Researcher: The target is a DUF4367 domain-containing protein from Burkholderia.

Target sequence: MSDFEFDISVDHAFDRSGGKAVLIKFSAPVVELNVYVSIVDVGKIIHFGRRGSDYALVGESANSSVHWKREDGDVYVLVGEDQEVWDFSIVINDDLLDQVISEIENLP

Starting nanobody sequence: QVQLQESGGGLVQAGGSLRLSCAASGRTDSIFAVGWFRQAPGKEREFVATVIFRNDKTVYADFVKGRFTLSRDNAKNMVYLQMNSLKPEDTAVYYCGAITGNYVSRRPEFYLYWGQGTQVTVSS

Computed backbone of the complex, before any changes:
Amino acid sequence: MSDFEFDISVDHAFDRSGGKAVLIKFSAPVVELNVYVSIVDVGKIIHFGRRGSDYALVGESANSSVHWKREDGDVYVLVGEDQEVWDFSIVINDDLLDQVISEIENLP
Amino acid sequence: QVQLQESGGGLVQAGGSLRLSCAASGRTDSIFAVGWFRQAPGKEREFVATVIFRNDKTVYADFVKGRFTLSRDNAKNMVYLQMNSLKPEDTAVYYCGAITGNYVSRRPEFYLYWGQGTQVTVSS
Repeated sequence: MSDFEFDISVDHAFDRSGGKAVLIKFSAPVVELNVYVSIVDVGKIIHFGRRGSDYALVGESANSSVHWKREDGDVYVLVGEDQEVWDFSIVINDDLLDQVISEIENLP
Repeated sequence: QVQLQESGGGLVQAGGSLRLSCAASGRTDSIFAVGWFRQAPGKEREFVATVIFRNDKTVYADFVKGRFTLSRDNAKNMVYLQMNSLKPEDTAVYYCGAITGNYVSRRPEFYLYWGQGTQVTVSS
């Protein structure tokens, strides 16, 4: 069981260029992180979520790149220039990430 | 409810060293991360370093990398900032702040609990 604080939702959206995307939202009382993933890149986040890799550069939040990194049993969702120069990160686990992937796959 | 208390500040000559301490009390089991920030007169609170309690992962600002080291003593609920090779531009009030949610940030607005600060003055 996850001892996790974030609620998640996944919805259809459009990215900044007007292209089709999904919006992954992580919500907690103090923090909301909104990640837009272009429909052509959705396969990359699914691959990361299914442990096909320990790093992925997928999506944007507030005009910044989003880096997904698995390290020491945790999943970091990093917002910034790269995985070492970033302003903000939430820390989730693979159970919550599995829920995100399931919601992406179940979008009508 | 988390309380934080900084100590270890003072006057030091350029090139010198100081060790700052951040003592945590209250619901210390709820702390996810503790960060150090500094504020010089007329400037915004600036990120120095943070440590994630779960795995002791540390993040440093570029300007202090190699000169400052963040460590902690979990048994005593203490976080330390070892500052070496100090420069006059390091002069500031240093604050420790705490995060109790599952996130970490370089931005001070995401830290909900703060100490009162400790003055560091580096003379040339």

Modeller: All the structures and binding effects here are computed predictions rather than measurements.

Researcher: Is swapping the binder's Tyr103 to Trp bad news for binding?

Modeller: No, good news: predicted binding rises. In the CDR3 loop, tyrosine rests against target Val31, Phe88 and Ile90. Tryptophan keeps those and reaches target Phe4, Phe6 and Val30, so its larger ring probably fills this hydrophobic patch better. Binder Arg27 and Thr100 also gain polar contacts with target Asp3. This candidate becomes the reference, the design that further swaps build on.

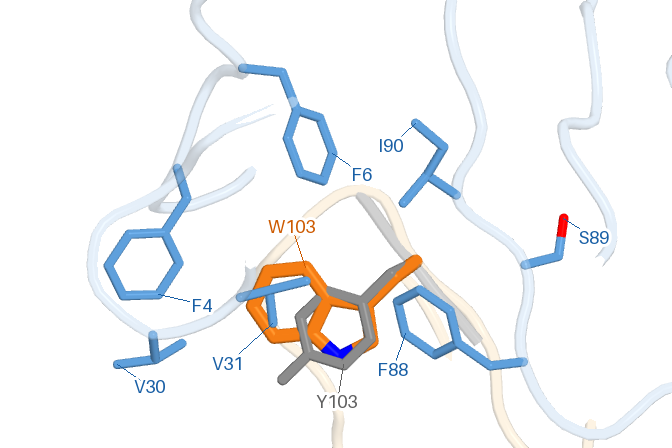
Tyr103 to Trp, with the old side chain gray, the new one orange, and target residues including Phe4, Phe6, Val31 and Phe88 blue. In every panel, a dashed line is a polar contact in that particular model; the text follows the consensus of the predictions, so the two can differ.

Researcher: Do Thr100 to Ser, Gly101 to Phe and Arg107 to Lys undermine what the reference does well?

Modeller: Yes, they badly undermine predicted binding. In the reference's CDR3, Thr100 hydrogen-bonds to target Asp3, Gly101 grazes target Ser2 and Phe4, and Arg107 lies against target Asp87. The candidate cannot be placed reliably. Phenylalanine may not fit where glycine sat, but its effect isn't isolated.

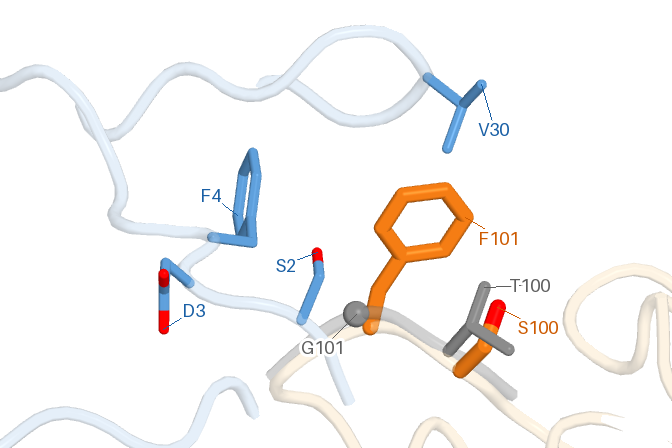
Gly101 to Phe and Thr100 to Ser, beside target Ser2, Asp3, Phe4 and Val30.

Researcher: What happens when the binder carries Lys57 to Arg, Val59 to Trp and Arg107 to Lys?

Modeller: Binding is predicted to improve. In CDR2, Arg57 keeps the salt bridge to target Glu71, still near the like charge of target Lys69. Trp59 retains valine's contact with target Trp86 and adds target Tyr76. Lys107 gains a salt bridge to target Asp87, and binder Asn55 a hydrogen bond to target Asp74. Broader aromatic contact and charge pairing could both help. All three swaps enter the reference.

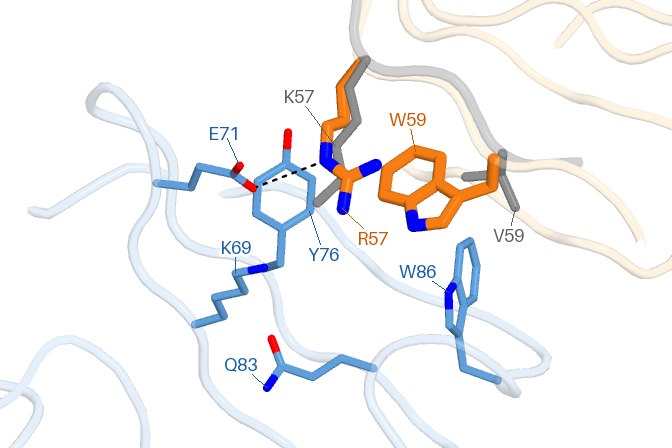
Lys57 to Arg and Val59 to Trp, near target Lys69, Glu71, Tyr76 and Trp86.

Researcher: What's the binding outcome of Ser30 to Ala, Arg54 to Trp and Asn102 to Thr?

Modeller: A large predicted reduction. Position 30, in CDR1, loses its light touch on the target's N-terminus. Position 54, in CDR2, trades a salt bridge with target Asp74 for a hydrogen bond. Thr102, in CDR3, keeps the backbone bond to target Val91 but loses asparagine's contacts with target Ser2 and Phe6. Binder Ile52 also leaves target Tyr76, so several losses may add up.

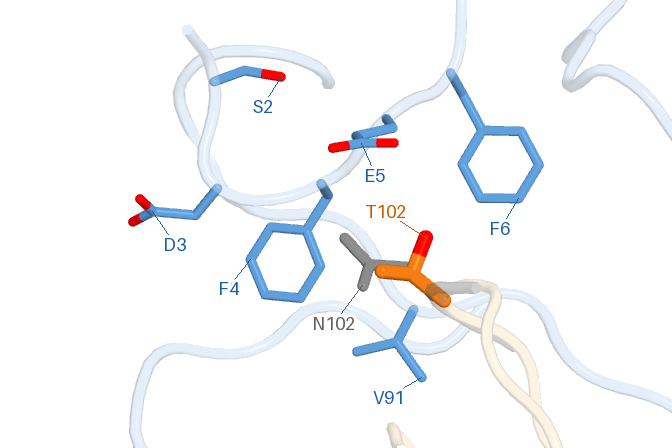
Asn102 to Thr, with target Ser2, Phe4, Phe6 and Val91.

Researcher: Up, down, or flat: binding after Asp29 to Thr, Trp59 to Val and Val104 to Gly?

Modeller: Far down in the predictions, with no dependable bound arrangement. In the reference, Asp29 makes a backbone bond with target Met1, Trp59 spans target Tyr76 and Trp86, and Val104 touches that same Trp86 while pairing with the backbone of target Ser89. Smaller side chains may uncover the aromatic surface, and flexible glycine may loosen the strand pairing.

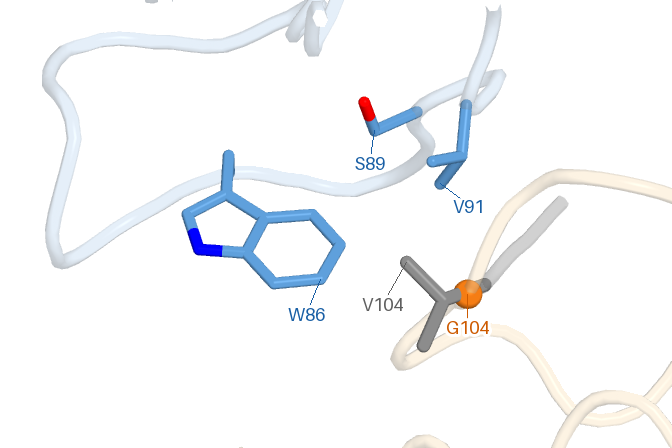
Val104 to Gly, laid onto the reference's pose beside target Trp86, Ser89 and Val91.

Researcher: With Ile52 to Val, Ser105 to Tyr and Arg106 to Tyr, is the binder stronger or weaker than the reference?

Modeller: Much weaker, as modelled. Ile52 in CDR2 normally meets target Tyr76. In CDR3, Ser105 bonds to the backbone of target Asp87, and Arg106 to that of target Glu84, Trp86 and Asp87. Two bulky rings might disrupt this close fit, though the candidate's placement is too uncertain to tell.

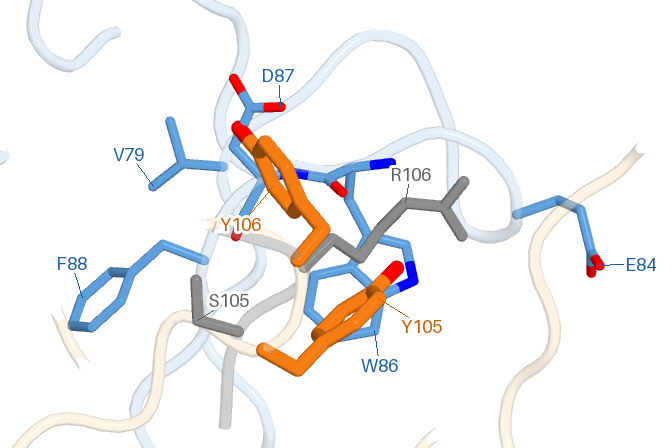
Ser105 to Tyr and Arg106 to Tyr, overlaid on the reference's pose near target Glu84, Trp86, Asp87 and Phe88.

Researcher: Is Asn102 to Asp bad news for binding?

Modeller: Yes, predicted binding suffers greatly, and no trustworthy complex emerges. Asparagine hydrogen-bonds to target Ser2, touches target Phe6 and pairs its backbone with target Val91. Aspartate is similar in shape, but its side chain is negative and cannot donate a hydrogen bond. That probably suits a site near target Asp3 and Glu5 poorly.

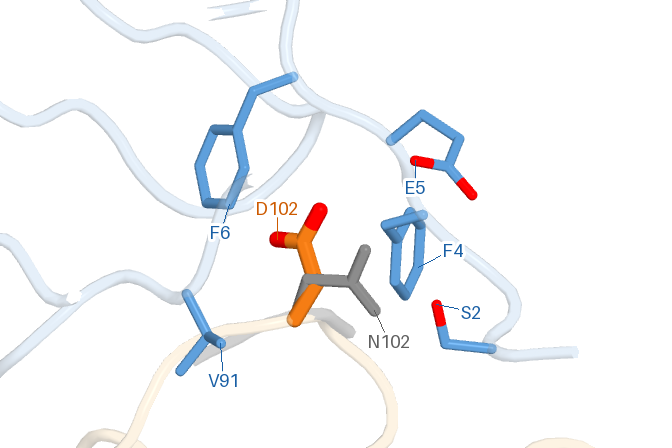
Asn102 to Asp, laid onto the reference's pose among target Ser2, Glu5, Phe6 and Val91.

Researcher: Do Ser30 to Leu, Phe32 to Leu and Ile52 to Val undermine the reference's hold?

Modeller: Yes, severely, by prediction. In the reference, Ser30 skims the target's N-terminus, Phe32 in CDR1 leans on target Val91, and Ile52 meets target Tyr76. Shrinking the latter two could leave gaps despite preserving their hydrophobic character, but the new contacts are unresolved.

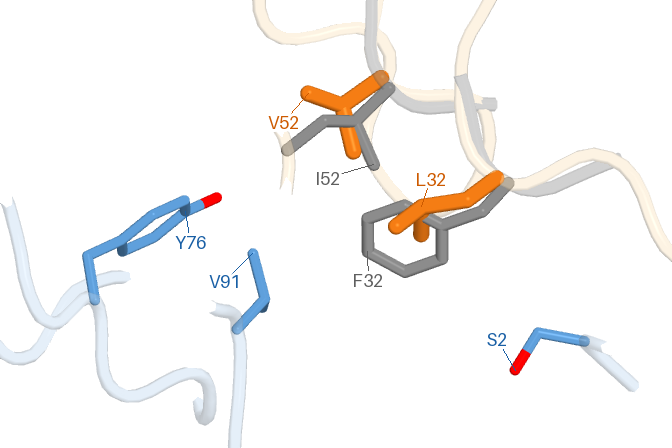
Ile52 to Val and Phe32 to Leu, overlaid on the reference's pose with target Ser2, Tyr76 and Val91.

Researcher: What happens to binding with Trp103 to Ile, Val104 to Gly and Ser105 to Gly?

Modeller: It is expected to deteriorate sharply. This stretch normally covers the hydrophobic patch and hydrogen-bonds to the target strand at Asp87 and Ser89. The candidate has no convincing placement. A smaller anchor followed by two glycines plausibly costs both buried surface and loop rigidity.

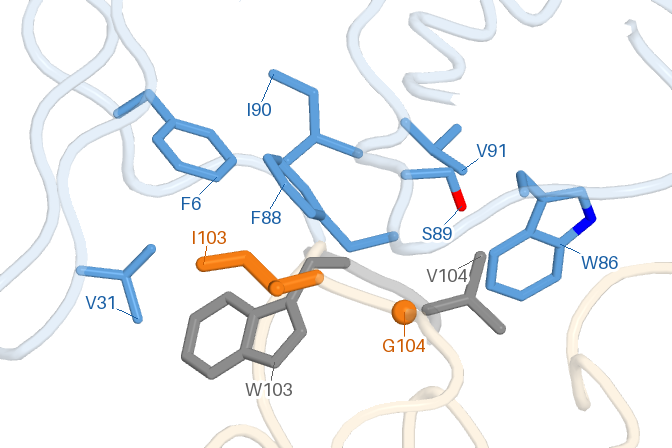
Trp103 to Ile and Val104 to Gly, with target Phe6, Trp86, Phe88 and Ser89.

Researcher: What's the outcome of Ile52 to Phe, Gly101 to Leu and Phe110 to His?

Modeller: A steep reduction in computed binding. Before the swaps, Ile52 contacts target Tyr76, Gly101 brushes target Ser2 and Phe4, and Phe110 in CDR3 sits against target Phe88. Afterwards the binding geometry is uncertain. Crowding at 52 or 101 could be responsible, as could the more polar ring at 110.

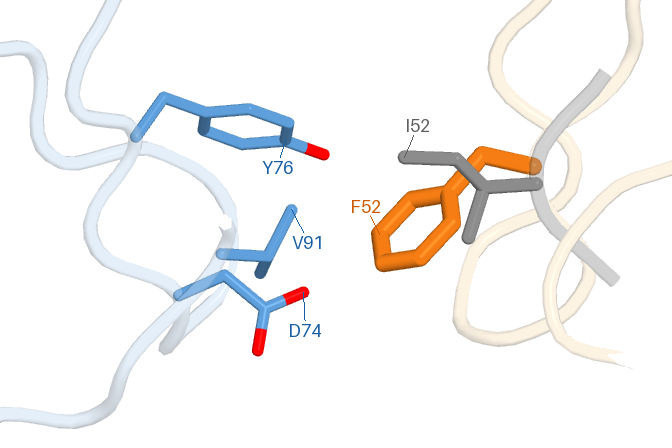
Ile52 to Phe, beside target Asp74, Tyr76 and Val91.

Researcher: Up, down, or flat after Trp103 to Val?

Modeller: Down, the prediction says. Valine still touches target Val31 and Phe88 but no longer reaches target Phe4, Phe6, Val30 or Ile90. Bonds from binder Arg27, Asp29 and Thr100 to the target's N-terminus also disappear. This lone swap suggests that position 103 needs size as well as hydrophobicity.

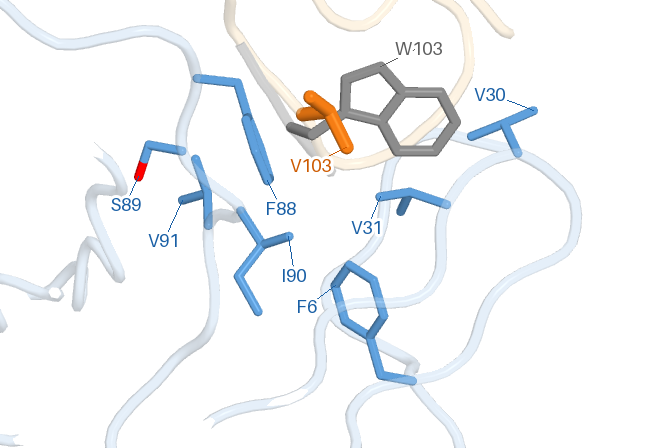
Trp103 to Val, among target Phe6, Val30, Val31, Phe88 and Ile90.

Researcher: Do Trp59 to Val, Thr100 to Lys and Val104 to Leu make a stronger binder or a weaker one?

Modeller: A far weaker one, as predicted. Val59 keeps target Trp86 but loses target Tyr76, which also loses its hydrogen bond with binder Asn55. Lys100 gives up threonine's hold on target Asp3, despite the complementary charge. Leu104 preserves valine's contacts with target Trp86 and Ser89, so the visible losses lie elsewhere, though that doesn't clear it.

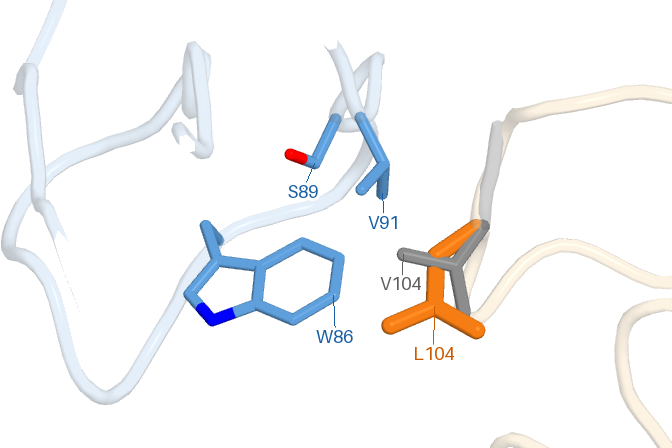
Val104 to Leu, next to target Trp86, Ser89 and Val91.

Researcher: Are Ser30 to Ile, Trp59 to Gln and Trp103 to Leu bad news for binding?

Modeller: Yes, modelled binding suffers heavily, leaving no well-defined complex. Ser30 has only glancing contact in the reference, whereas Trp59 covers target Tyr76 and Trp86, and Trp103 the patch around target Phe88. Removing both broad rings is the likelier cause.

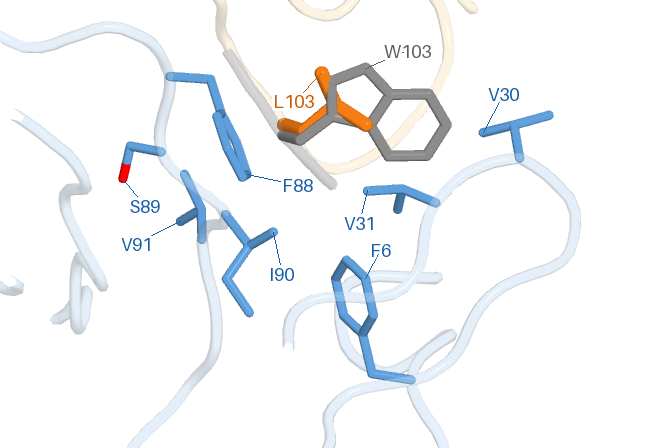
Trp103 to Leu, with target Phe6, Val31, Phe88 and Ile90.

Researcher: Do Asp29 to Ser, Arg106 to Thr and Lys107 to Gly undermine the reference?

Modeller: Yes, predicted binding falls a long way. At stake are Asp29's backbone bond to target Met1, Arg106's bonds to the backbone of target Glu84 and Trp86, and Lys107's salt bridge to target Asp87. The new contacts can't be assigned, but losing two long, positive side chains beside an acidic stretch plausibly hurts.

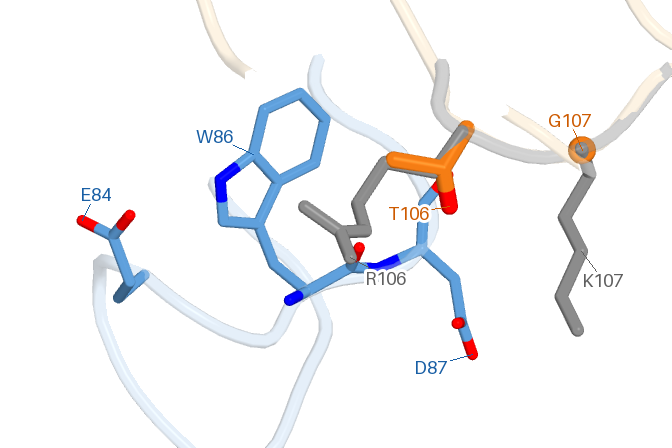
Arg106 to Thr and Lys107 to Gly, laid onto the reference's pose by target Glu84, Trp86 and Asp87.

Researcher: What happens with Asp29 to Ile, Asn102 to Met and Trp103 to Met?

Modeller: Binding is predicted to deteriorate greatly. Ile29 loses the bond to target Met1. Met102 lies against target Asp3, Phe4 and Phe6 but lacks the hydrogen bond to target Ser2. Met103 retains target Val31, Phe88 and Ile90 while losing the rest of the patch. Flexible hydrophobic chains seem poor substitutes for this amide and ring together.

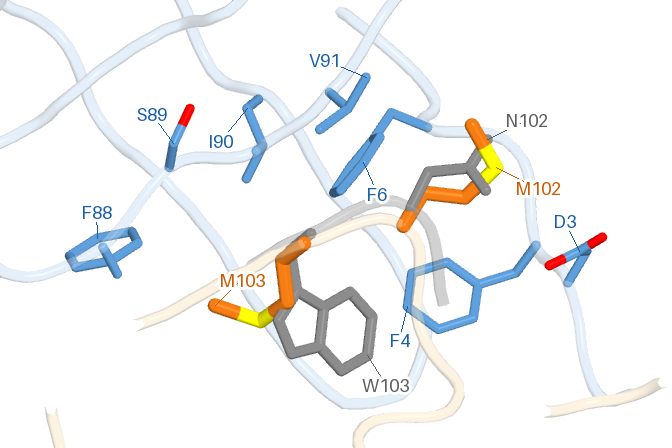
Trp103 to Met and Asn102 to Met, near target Asp3, Phe4, Phe6, Phe88 and Ile90.

Researcher: What's the binding outcome of Leu112 to Gln?

Modeller: No meaningful predicted shift, so the reference keeps leucine. This CDR3 residue only skirts target Phe4 and Val30, and glutamine still brushes the latter. Bonds from binder Arg27, Asp29 and Thr100 to target Met1 and Asp3 also vanish, suggesting that those particular contacts contribute little.

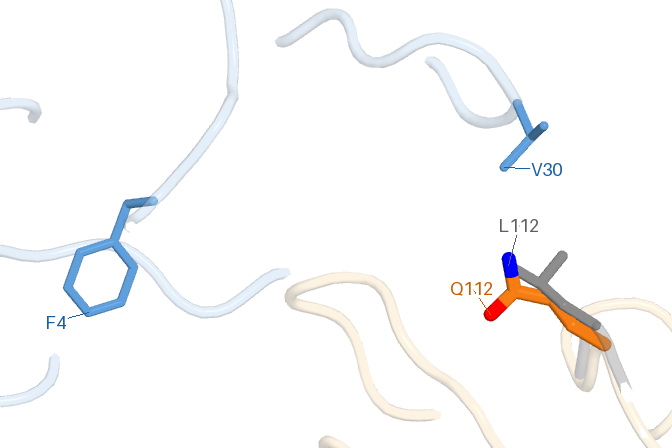
Leu112 to Gln, beside target Phe4 and Val30.

Researcher: Up, down, or flat after Asp29 to His, Ser105 to Ala and Pro108 to Ala?

Modeller: Up, as modelled, and all three swaps join the reference. His29 keeps the backbone bond to target Met1. Ala105 stays against target Phe88 but loses serine's hydrogen bond to target Asp87. Position 108 in CDR3 has no lasting target contact either way. These contacts don't explain the gain.

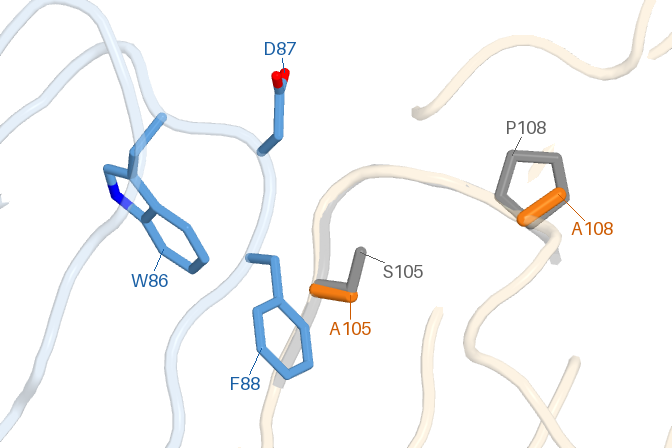
Ser105 to Ala and Pro108 to Ala, with target Trp86, Asp87 and Phe88.

Researcher: Which design comes out best overall?

Modeller: That latest candidate, with a confidently modelled interface and far better predicted binding than the start. It carries Asp29 to His, Lys57 to Arg, Val59 to Trp, Tyr103 to Trp, Ser105 to Ala, Arg107 to Lys and Pro108 to Ala.

Final sequence: QVQLQESGGGLVQAGGSLRLSCAASGRTHSIFAVGWFRQAPGKEREFVATVIFRNDRTWYADFVKGRFTLSRDNAKNMVYLQMNSLKPEDTAVYYCGAITGNWVARKAEFYLYWGQGTQVTVSS

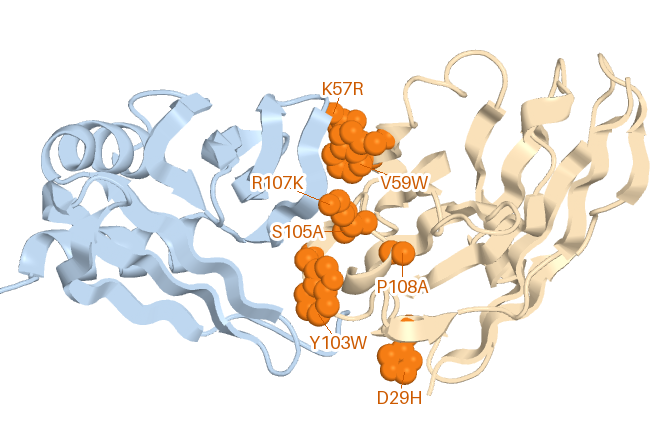
The whole final complex, with the target pale blue, the binder pale orange and side chains that differ from the start as orange spheres.

Researcher: So what does this target want from a binder?

Modeller: The predictions favor a CDR3 that pairs along the target's strand, with the backbones of binder positions 102, 104 and 106 bonding to target Val91, Ser89 and Asp87. Single swaps give the clearest side-chain lessons: tryptophan at 103 to span the hydrophobic patch, and neutral asparagine rather than aspartate at 102.

Grouped swaps give softer support for valine at 104, a small residue at 105, positive side chains at 106 and 107, and binder Phe110 against target Phe88. In CDR2, the favored design sets Ile52 against target Tyr76, Trp59 across target Tyr76 and Trp86, and Arg54 and Arg57 opposite target Asp74 and Glu71. Binder position 112 appears more forgiving.

The predictions argue against shrinking Trp103 or putting a negative charge at 102. Less certainly, they also disfavor bulk at 101, glycine at 104, and removing the ring at 59 or the positive charges at 106 and 107.